User: The target is an anti-sigma factor antagonist from the Bacteroidota/Chlorobiota group.

Target sequence: MMKHSGIKVFRIHNPRATSTIAPEFRTLLIDEINLHPNETIAIDFSKVDYIDSSFIGSLVAAYKEAMPKNVKIKLFGTQERVESTFESTKLYTLFEIYKNFTQLKSKLEE

Starting nanobody, numbered sequentially: EVQLVESGGGVVQPGGSLRLSCAASGSISGIYPRAWYRQAPGKQRELVALITPDGRIKSADSVKGRFTISRVNAKDTVYLQMNSLRPEDTALYYCYMLKVFDDDFDEYWGQGTLVTVSS

Computed backbone of the complex, before any changes:
């Protein structure tokens, strides 16, 4: 884990972020939100080439849990297909999305 | 159910100003992302400015320094102050809300208010 003001990096291992992994991902992410209030969680999408509505639902549930605990959820490494999904659903209004972790870090230090 | 109603559009000379407003009504039980989009003739709808529930603002590069989004939560209303208007700002302006609940969300759009900047 990188030491940048409490940033926890969550890596998504499966190239397809779908209903198959969504429940476990939701549980793990919400647990981290509750354990680390007032911190930033960065989600690594660099290995993900597809995302469906079940996984999007997990992200929305995590956003809702994070709000009262002042936890910031940021995304990075999104590939073109996943970026198109975030654009069409307008989820960029909920989440800051970065090209890579270096870009994400530079915005935090500013 | 949520309804968004825009107002404040009109015809203005280049360099002029307009203030758009968007009132939300209906089942609103929280503070949600709000945004303004615009669509010029023959172009795709584009984000103009957004304001998040925690107050973060993002604007398109083409309007930075000229347009300002703001919100008054007690009135469930967002505004777009448009200064130094140019002919290329001519478009139908839509307000937008992303209402978040549990593990889902709904999108709400206004009907659009026309802004014409004519020389």
């Amino acid at each position: 884990m990188m030491k940048h003001s409490g940033i926890k990096v969550f890596r998504i291992h499966n190239p397809r972020a779908t209903s198959t992994i969504a429940p476990e991902f939701r549980t793990l992410l919400i647990d981290e939100i509750n354990l680390h209030p007032n911190e930033t969680i960065a989600i690594d999408f660099s290995k993900v080439d597809y995302i469906d509505s079940s996984f999007i639902g997990s992200l929305v549930a995590a956003y809702k849990e994070a709000m009262p605990k002042n936890v910031k959820i940021k995304l990075f490494g999104t590939q073109e297909r996943v970026e198109s999904t975030f654009e069409s659903t307008k989820l960029y209004t909920l989440f800051e999305i970065y090209k890579n972790f270096t870009q994400l870090k530079s915005k935090l230090e500013e | 159910e949520v309804q968004l109603v825009e107002s404040g559009g009109g015809v203005v000379q280049p360099g002029g100003s307009l203030r758009l407003s968007c009132a939300a009504s209906g089942s609103i039980s929280g503070i949600y992302p709000r945004a303004w989009y615009r669509q010029a003739p023959g172009k795709q709808r584009e984000l103009v400015a957004l304001i998040t529930p925690d107050g973060r603002i993002k604007s398109a590069d083409s309007v930075k320094g000229r347009f300002t989004i703001s919100r008054v939560n007690a009135k469930d209303t967002v505004y777009l102050q448009m200064n130094s208007l140019r002919p290329e700002d001519t478009a139908l302006y839509y307000c937008y809300m992303l209402k978040v609940f549990d593990d889902d969300f709904d999108e709400y759009w206004g009907q659009g208010t026309l802004v014409t900047v004519s020389s």

Advisor: All structures and binding effects here are computed, not measured.

User: The first trial is p.Leu50Phe/p.Tyr96Arg/p.Asp103His. Binder Leu50 meets target Thr93, framework-adjacent Tyr96 meets target Lys90, and CDR3 Asp103 pairs with target Arg26 beside Gly57. Is this a stronger or weaker predicted candidate?

Advisor: Far weaker, it seems, with no reliable placement on the target. Arginine near target Lys90 and a lost salt bridge are both plausible causes.

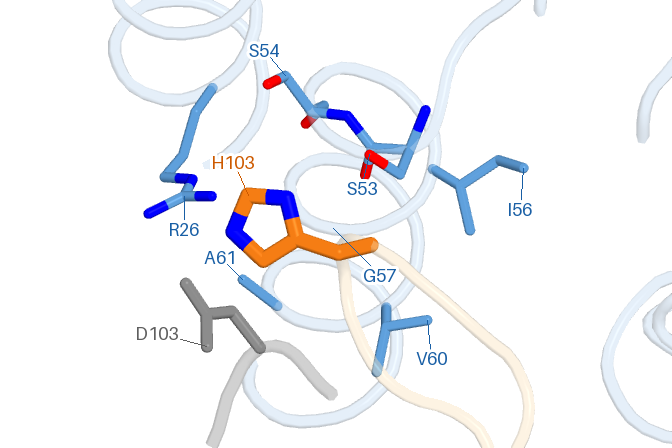
Position of p.Asp103His near target Arg26 and Gly57, overlaid on the earlier pose, with old side chain gray, new orange and target blue. In every panel, a dashed line is a polar contact in that particular model; a bond that most other predictions lack is treated as absent in the text.

User: Binder Phe105, in CDR3, rests against target Val60 and Leu91. Does p.Phe105Val favour or disfavour predicted binding?

Advisor: Neither, so it is dropped. Valine reaches only target Val60, suggesting the Leu91 contact is dispensable here.

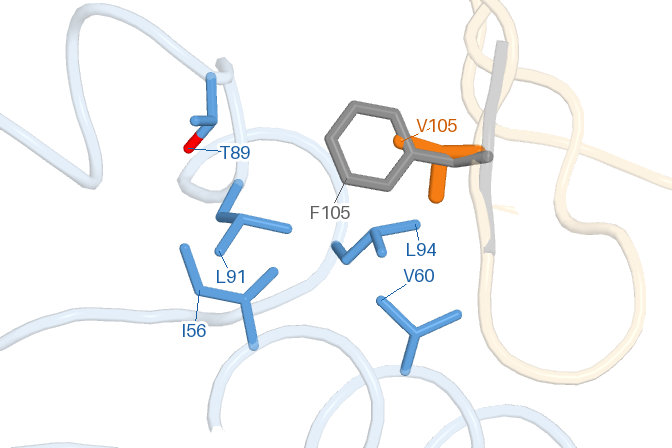
View of p.Phe105Val with target Val60 and Leu91.

User: Binder Leu98, also in CDR3, touches target Leu94. Is p.Leu98Tyr a predicted gain of affinity?

Advisor: No, predicted affinity falls sharply, and no dependable complex emerges. Tyrosine's size or hydroxyl may suit this hydrophobic spot poorly.

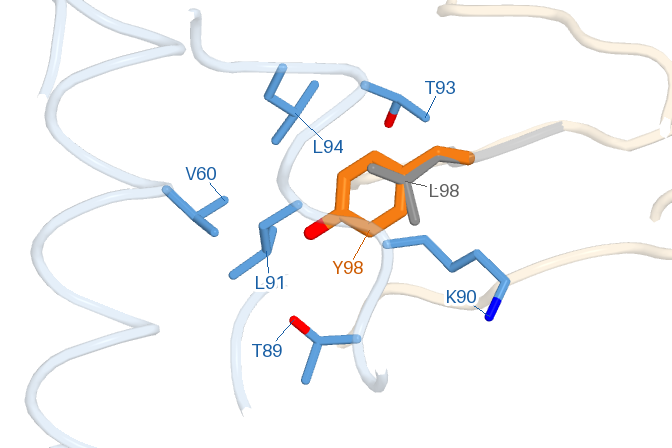
Overlay of p.Leu98Tyr on the earlier pose, near target Leu91 and Leu94.

User: Next is p.Arg56Gln/p.Tyr96Ile/p.Asp102Arg. CDR2 Arg56 pairs with target Glu96, Tyr96 meets target Lys90, and CDR3 Asp102 pairs with target Lys64. Is it predicted to bind more strongly?

Advisor: No, far more weakly, and its position is uncertain. The charge reversal facing target Lys64 is a suspect, though not isolated.

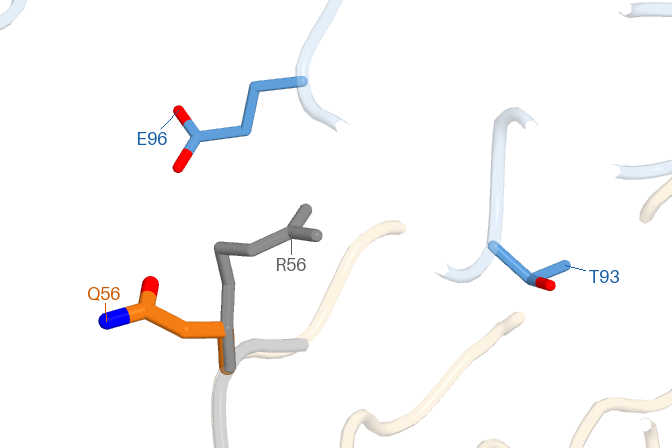
Overlay of p.Arg56Gln on the earlier pose, near target Glu96.

User: Binder Glu107, in CDR3, grazes target Lys90. What is the predicted consequence of p.Glu107Trp?

Advisor: Modelled binding becomes much weaker, without a trustworthy pose. A bulky ring may crowd the lysine while removing a helpful negative charge.

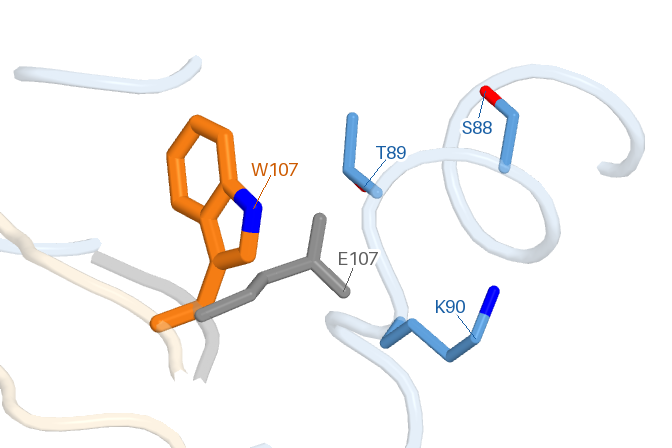
Overlay of p.Glu107Trp on the earlier pose, near target Lys90.

User: CDR2 Pro53 lies against target Met67. Would p.Pro53Gly be a stronger or weaker candidate?

Advisor: Stronger, by prediction, and it becomes the best design so far. Glycine only brushes target Tyr63 and Met67, so the benefit may come from a freer backbone.

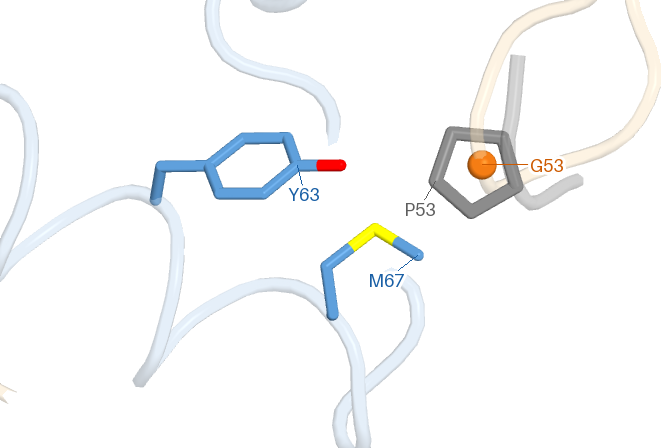
View of p.Pro53Gly with target Tyr63 and Met67.

User: Comment on predicted binding with p.Phe105Tyr, which replaces the ring against target Val60 and Leu91.

Advisor: It favours modelled binding and is kept. Tyrosine retains those contacts, adds target Thr89 and hydrogen-bonds to its backbone, which probably explains the gain.

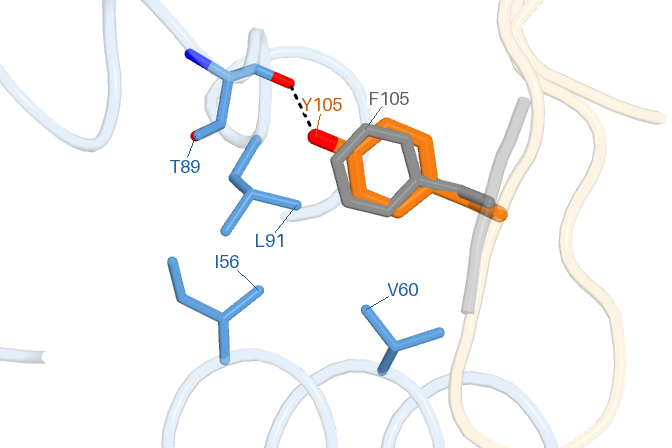
View of p.Phe105Tyr with target Val60, Thr89 and Leu91.

User: CDR1 Tyr32 has no lasting target contact, Gly53 skims target Tyr63 and Met67, and Leu98 meets target Lys90 and Leu94. Is p.Tyr32Asn/p.Gly53Ala/p.Leu98Ala a predicted gain of affinity?

Advisor: No, computed affinity drops greatly. Contacts at binder 32 and 53 change little, but Ala98 falls short of the target and Tyr105 loses its packing against target Thr89. A gap at 98 is the likeliest cause.

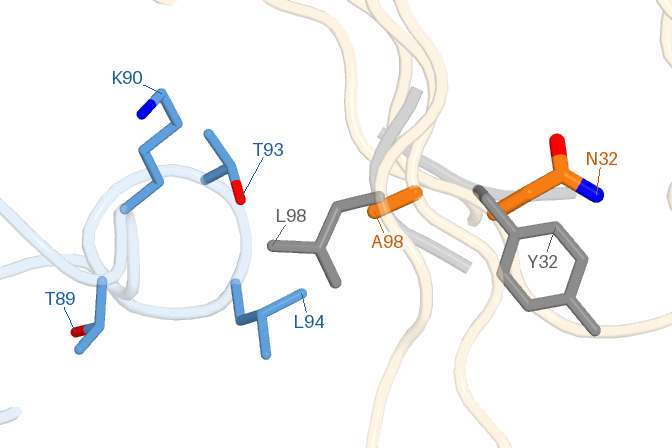
View of p.Leu98Ala and p.Tyr32Asn, with target Lys90 and Leu94.

User: Binder Arg56 forms a salt bridge with target Glu96. Is p.Arg56Ile predicted to bind more strongly?

Advisor: No, it appears comparable and is not kept. Isoleucine hardly reaches target Glu96, while binder Asp103 gains contact with target Ala61. That salt bridge seems expendable.

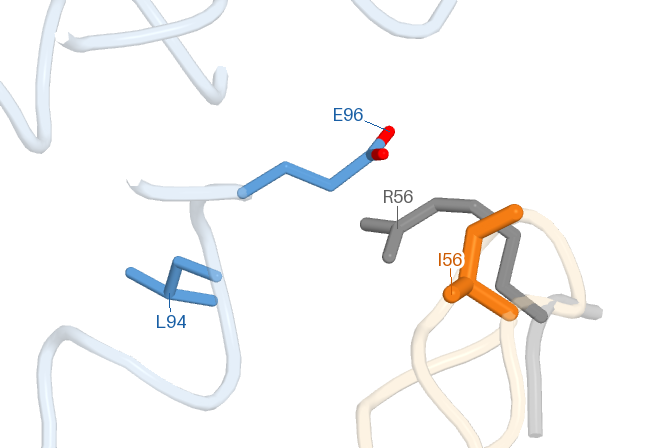
View of p.Arg56Ile with target Leu94 and Glu96.

User: CDR2 Leu50 touches target Thr93, Gly53 skims target Tyr63 and Met67, and Tyr96 meets target Lys90. What does p.Leu50Phe/p.Gly53Ser/p.Tyr96Ile do to predicted binding?

Advisor: Modelled binding weakens. Yet Phe50 adds target Tyr92, Ser53 hydrogen-bonds to target Tyr63, Ile96 still meets target Lys90, and other contacts appear. The contacts do not explain the loss.

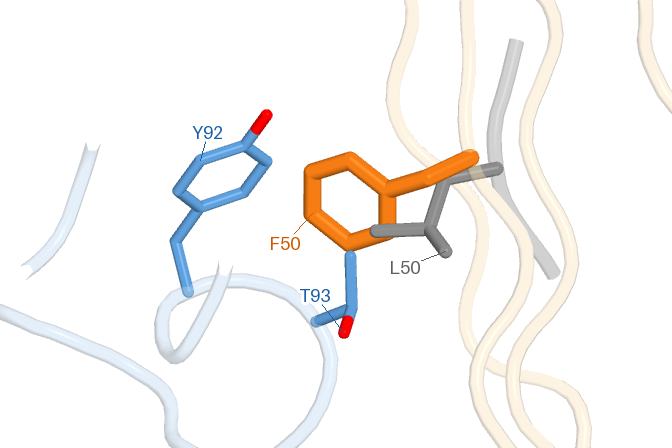
View of p.Leu50Phe with target Tyr92 and Thr93.

User: CDR2 Asp54 pairs with target Lys72, Leu98 meets target Lys90 and Leu94, and CDR3 Asp104 grazes target Val60. Is p.Asp54Glu/p.Leu98Val/p.Asp104Glu a stronger or weaker predicted candidate?

Advisor: Weaker, it seems. Glu54 trades the salt bridge for a likely repulsion from target Glu96, Val98 keeps only target Leu94, and Tyr105 again loses packing against target Thr89. Any of these could contribute; Glu104's contact is unchanged.

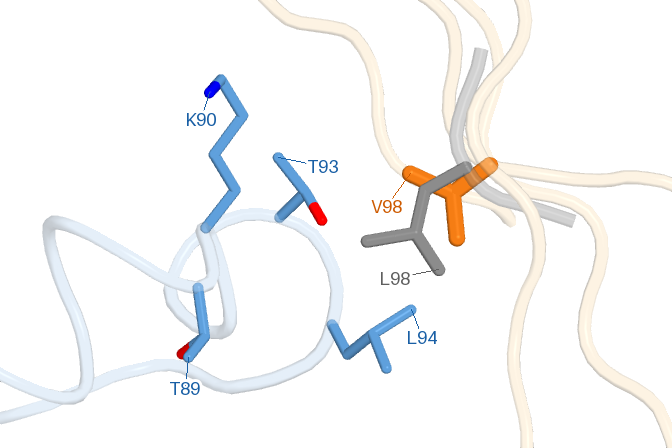
View of p.Leu98Val with target Lys90 and Leu94.

User: CDR2 Thr52 brushes target Thr93, Tyr96 meets target Lys90, and CDR3 Phe101 brushes target Lys64. Does p.Thr52Pro/p.Tyr96Arg/p.Phe101Leu favour predicted binding?

Advisor: It strongly disfavours it, leaving no credible modelled complex. Arginine again sits near target Lys90, but proline could also distort CDR2.

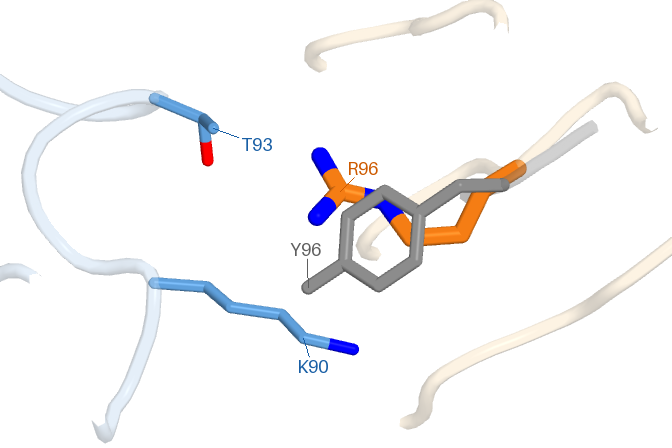
View of p.Tyr96Arg with target Lys90 and Thr93.

User: Thr52 and Phe101 still make those light contacts, and Asp103 pairs with target Arg26 beside Gly57. Is p.Thr52Gly/p.Phe101Gly/p.Asp103Gly a predicted gain of affinity?

Advisor: Yes, computed affinity improves, and all three carry forward. The new glycines touch little, and the salt bridges from binder 103 and 56 disappear. However, binder Leu47 and Leu50 now meet target Tyr92, and Gly53's backbone hydrogen-bonds to target Tyr63. Flexibility may let the loops resettle, though no single mutation can be credited.

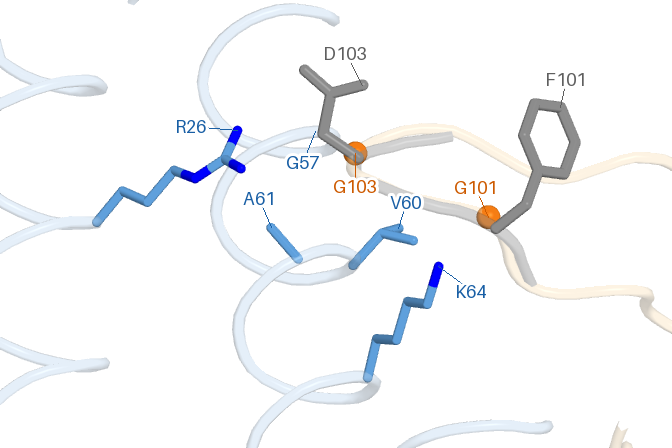
View of p.Asp103Gly and p.Phe101Gly with target Arg26, Val60 and Lys64.

User: Binder Leu98 now touches target Thr93 and Leu94. Is p.Leu98Phe predicted to bind more strongly?

Advisor: No, about equally, so leucine stays. Phenylalanine meets target Lys90 and Leu94, while Tyr105 loses target Val60 and its hydrogen bond; gains and losses may cancel. Since this ring is tolerated, tyrosine's hydroxyl may have been the earlier problem, although the surrounding design has changed.

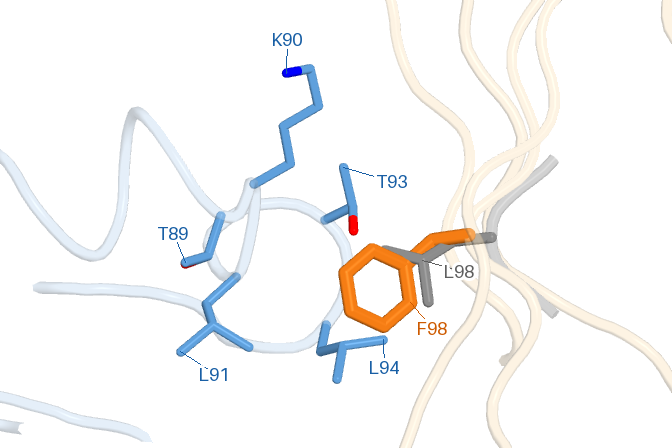
View of p.Leu98Phe with target Lys90, Leu91 and Leu94.

User: Tyr32 stays clear of the target, Leu98 touches target Thr93 and Leu94, and Gly103 skims target Gly57, Val60 and Ala61. What is the predicted consequence of p.Tyr32Asn/p.Leu98Phe/p.Gly103Asp?

Advisor: Modelled binding strengthens, making this the best design so far. Phe98 meets target Lys90, Leu91 and Leu94, and Asp103 takes over target Arg26 from Asp102. Asn32 stays clear, but neighbouring Ile31 engages target Tyr63 and Lys64. Tyr105 loses its hydrogen bond. Phe98 alone was neutral, so the gain seems to need at least one of the other mutations.

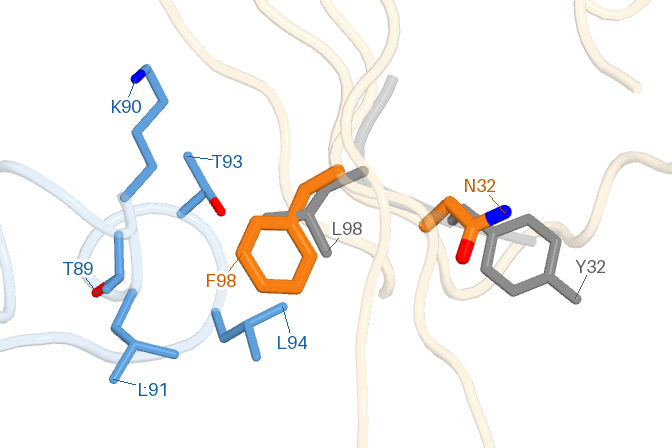
View of p.Leu98Phe and p.Tyr32Asn, with target Lys90, Leu91 and Leu94.

User: Binder Asn32 makes no lasting target contact. Would p.Asn32Lys be a stronger or weaker candidate?

Advisor: Far weaker, by prediction, with no reliable pose. Direct contacts cannot explain this; lysine may disturb the shape of CDR1.

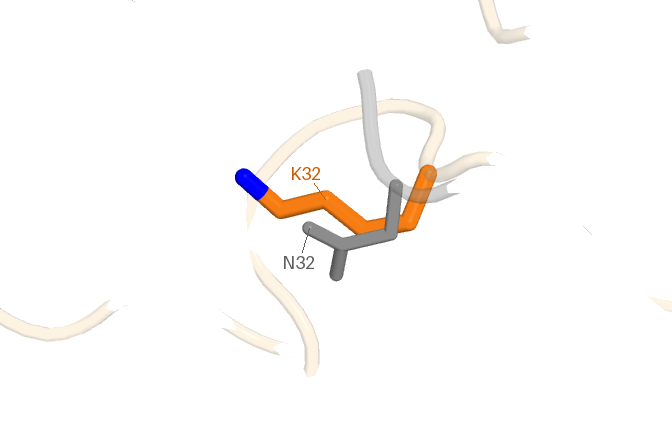
Overlay of p.Asn32Lys on the earlier pose, with no target residue close enough to draw.

User: Binder Phe98 rests against target Lys90, Leu91 and Leu94. Does p.Phe98Ala favour or disfavour predicted binding?

Advisor: It heavily disfavours modelled binding. Alanine loses those contacts, and binder Ile31 no longer nestles against target Tyr63 and Lys64, although Tyr105 regains its hydrogen bond. Hydrophobic bulk at 98 probably anchors the interface.

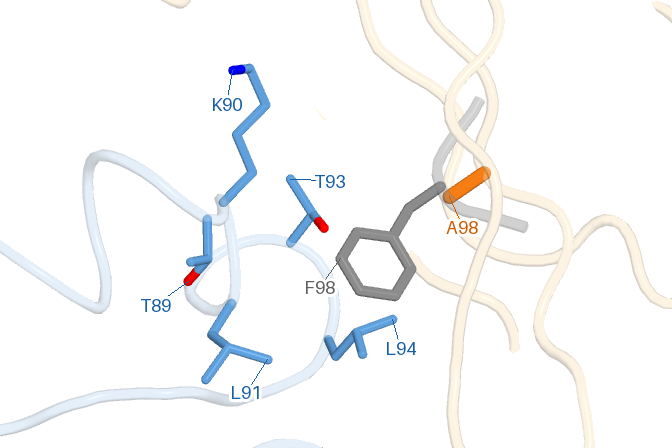
View of p.Phe98Ala with target Lys90, Leu91 and Leu94.

User: Leu50 meets target Tyr92 and Thr93, Asp54 meets target Met67 and pairs with Lys72, and CDR3 Val100 meets target Tyr63 and Lys64. Is p.Leu50Ile/p.Asp54Ala/p.Val100Ile a predicted gain of affinity?

Advisor: No, predicted affinity falls steeply, and the placement becomes uncertain. The lost salt bridge or ill-fitting isoleucines could be responsible.

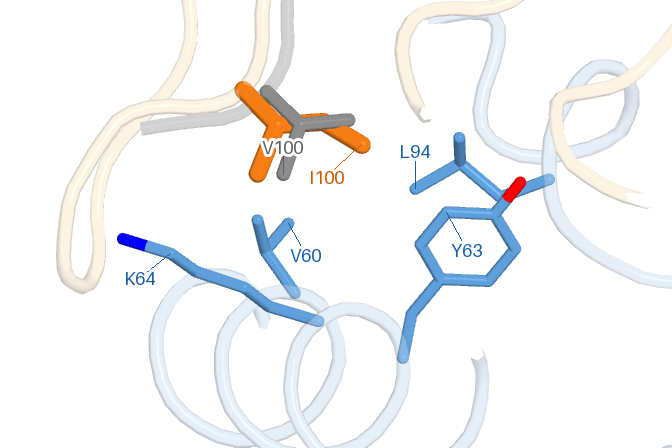
View of p.Val100Ile with target Tyr63, Lys64 and Leu94.

User: Which design is best overall, and what does this target want?

Advisor: The best carries p.Tyr32Asn/p.Thr52Gly/p.Pro53Gly/p.Leu98Phe/p.Phe101Gly/p.Phe105Tyr. It is predicted to bind far better than the start, with a confidently modelled interface.

Its sequence: EVQLVESGGGVVQPGGSLRLSCAASGSISGINPRAWYRQAPGKQRELVALIGGDGRIKSADSVKGRFTISRVNAKDTVYLQMNSLRPEDTALYYCYMFKVGDDDYDEYWGQGTLVTVSS

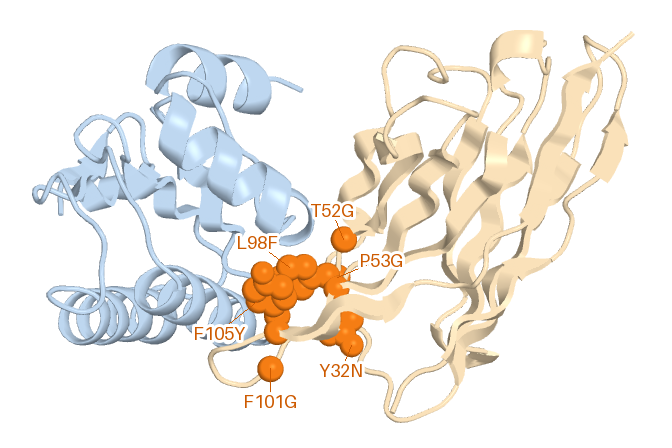
The final complex, with target pale blue, binder pale orange and changed side chains as orange spheres.

The predictions favour covering the target's helices around Tyr63 and Leu94 with hydrophobic side chains. Binder 98 needs leucine or phenylalanine, supported by Ile31, Pro33, Leu50 and Val100. Framework Tyr37 and Trp109 join Tyr96 around target Lys90.

They also favour acids facing the target's positive charges: binder Asp54 with Lys72, Asp102 with Lys64, Asp103 with Arg26 and Glu107 with Lys90. Not every salt bridge matters, as replacing binder Arg56 suggests.

Glycine is favoured at binder 53, and at 52 and 101 as part of a group. Tyrosine at 105 helps when introduced, though its hydrogen bond does not persist.

The predictions argue against alanine or tyrosine at binder 98, tryptophan at 107 and lysine at 32. Arginine at 96 or 102 and replacing Asp54 also look risky, but that evidence comes only from combined mutations.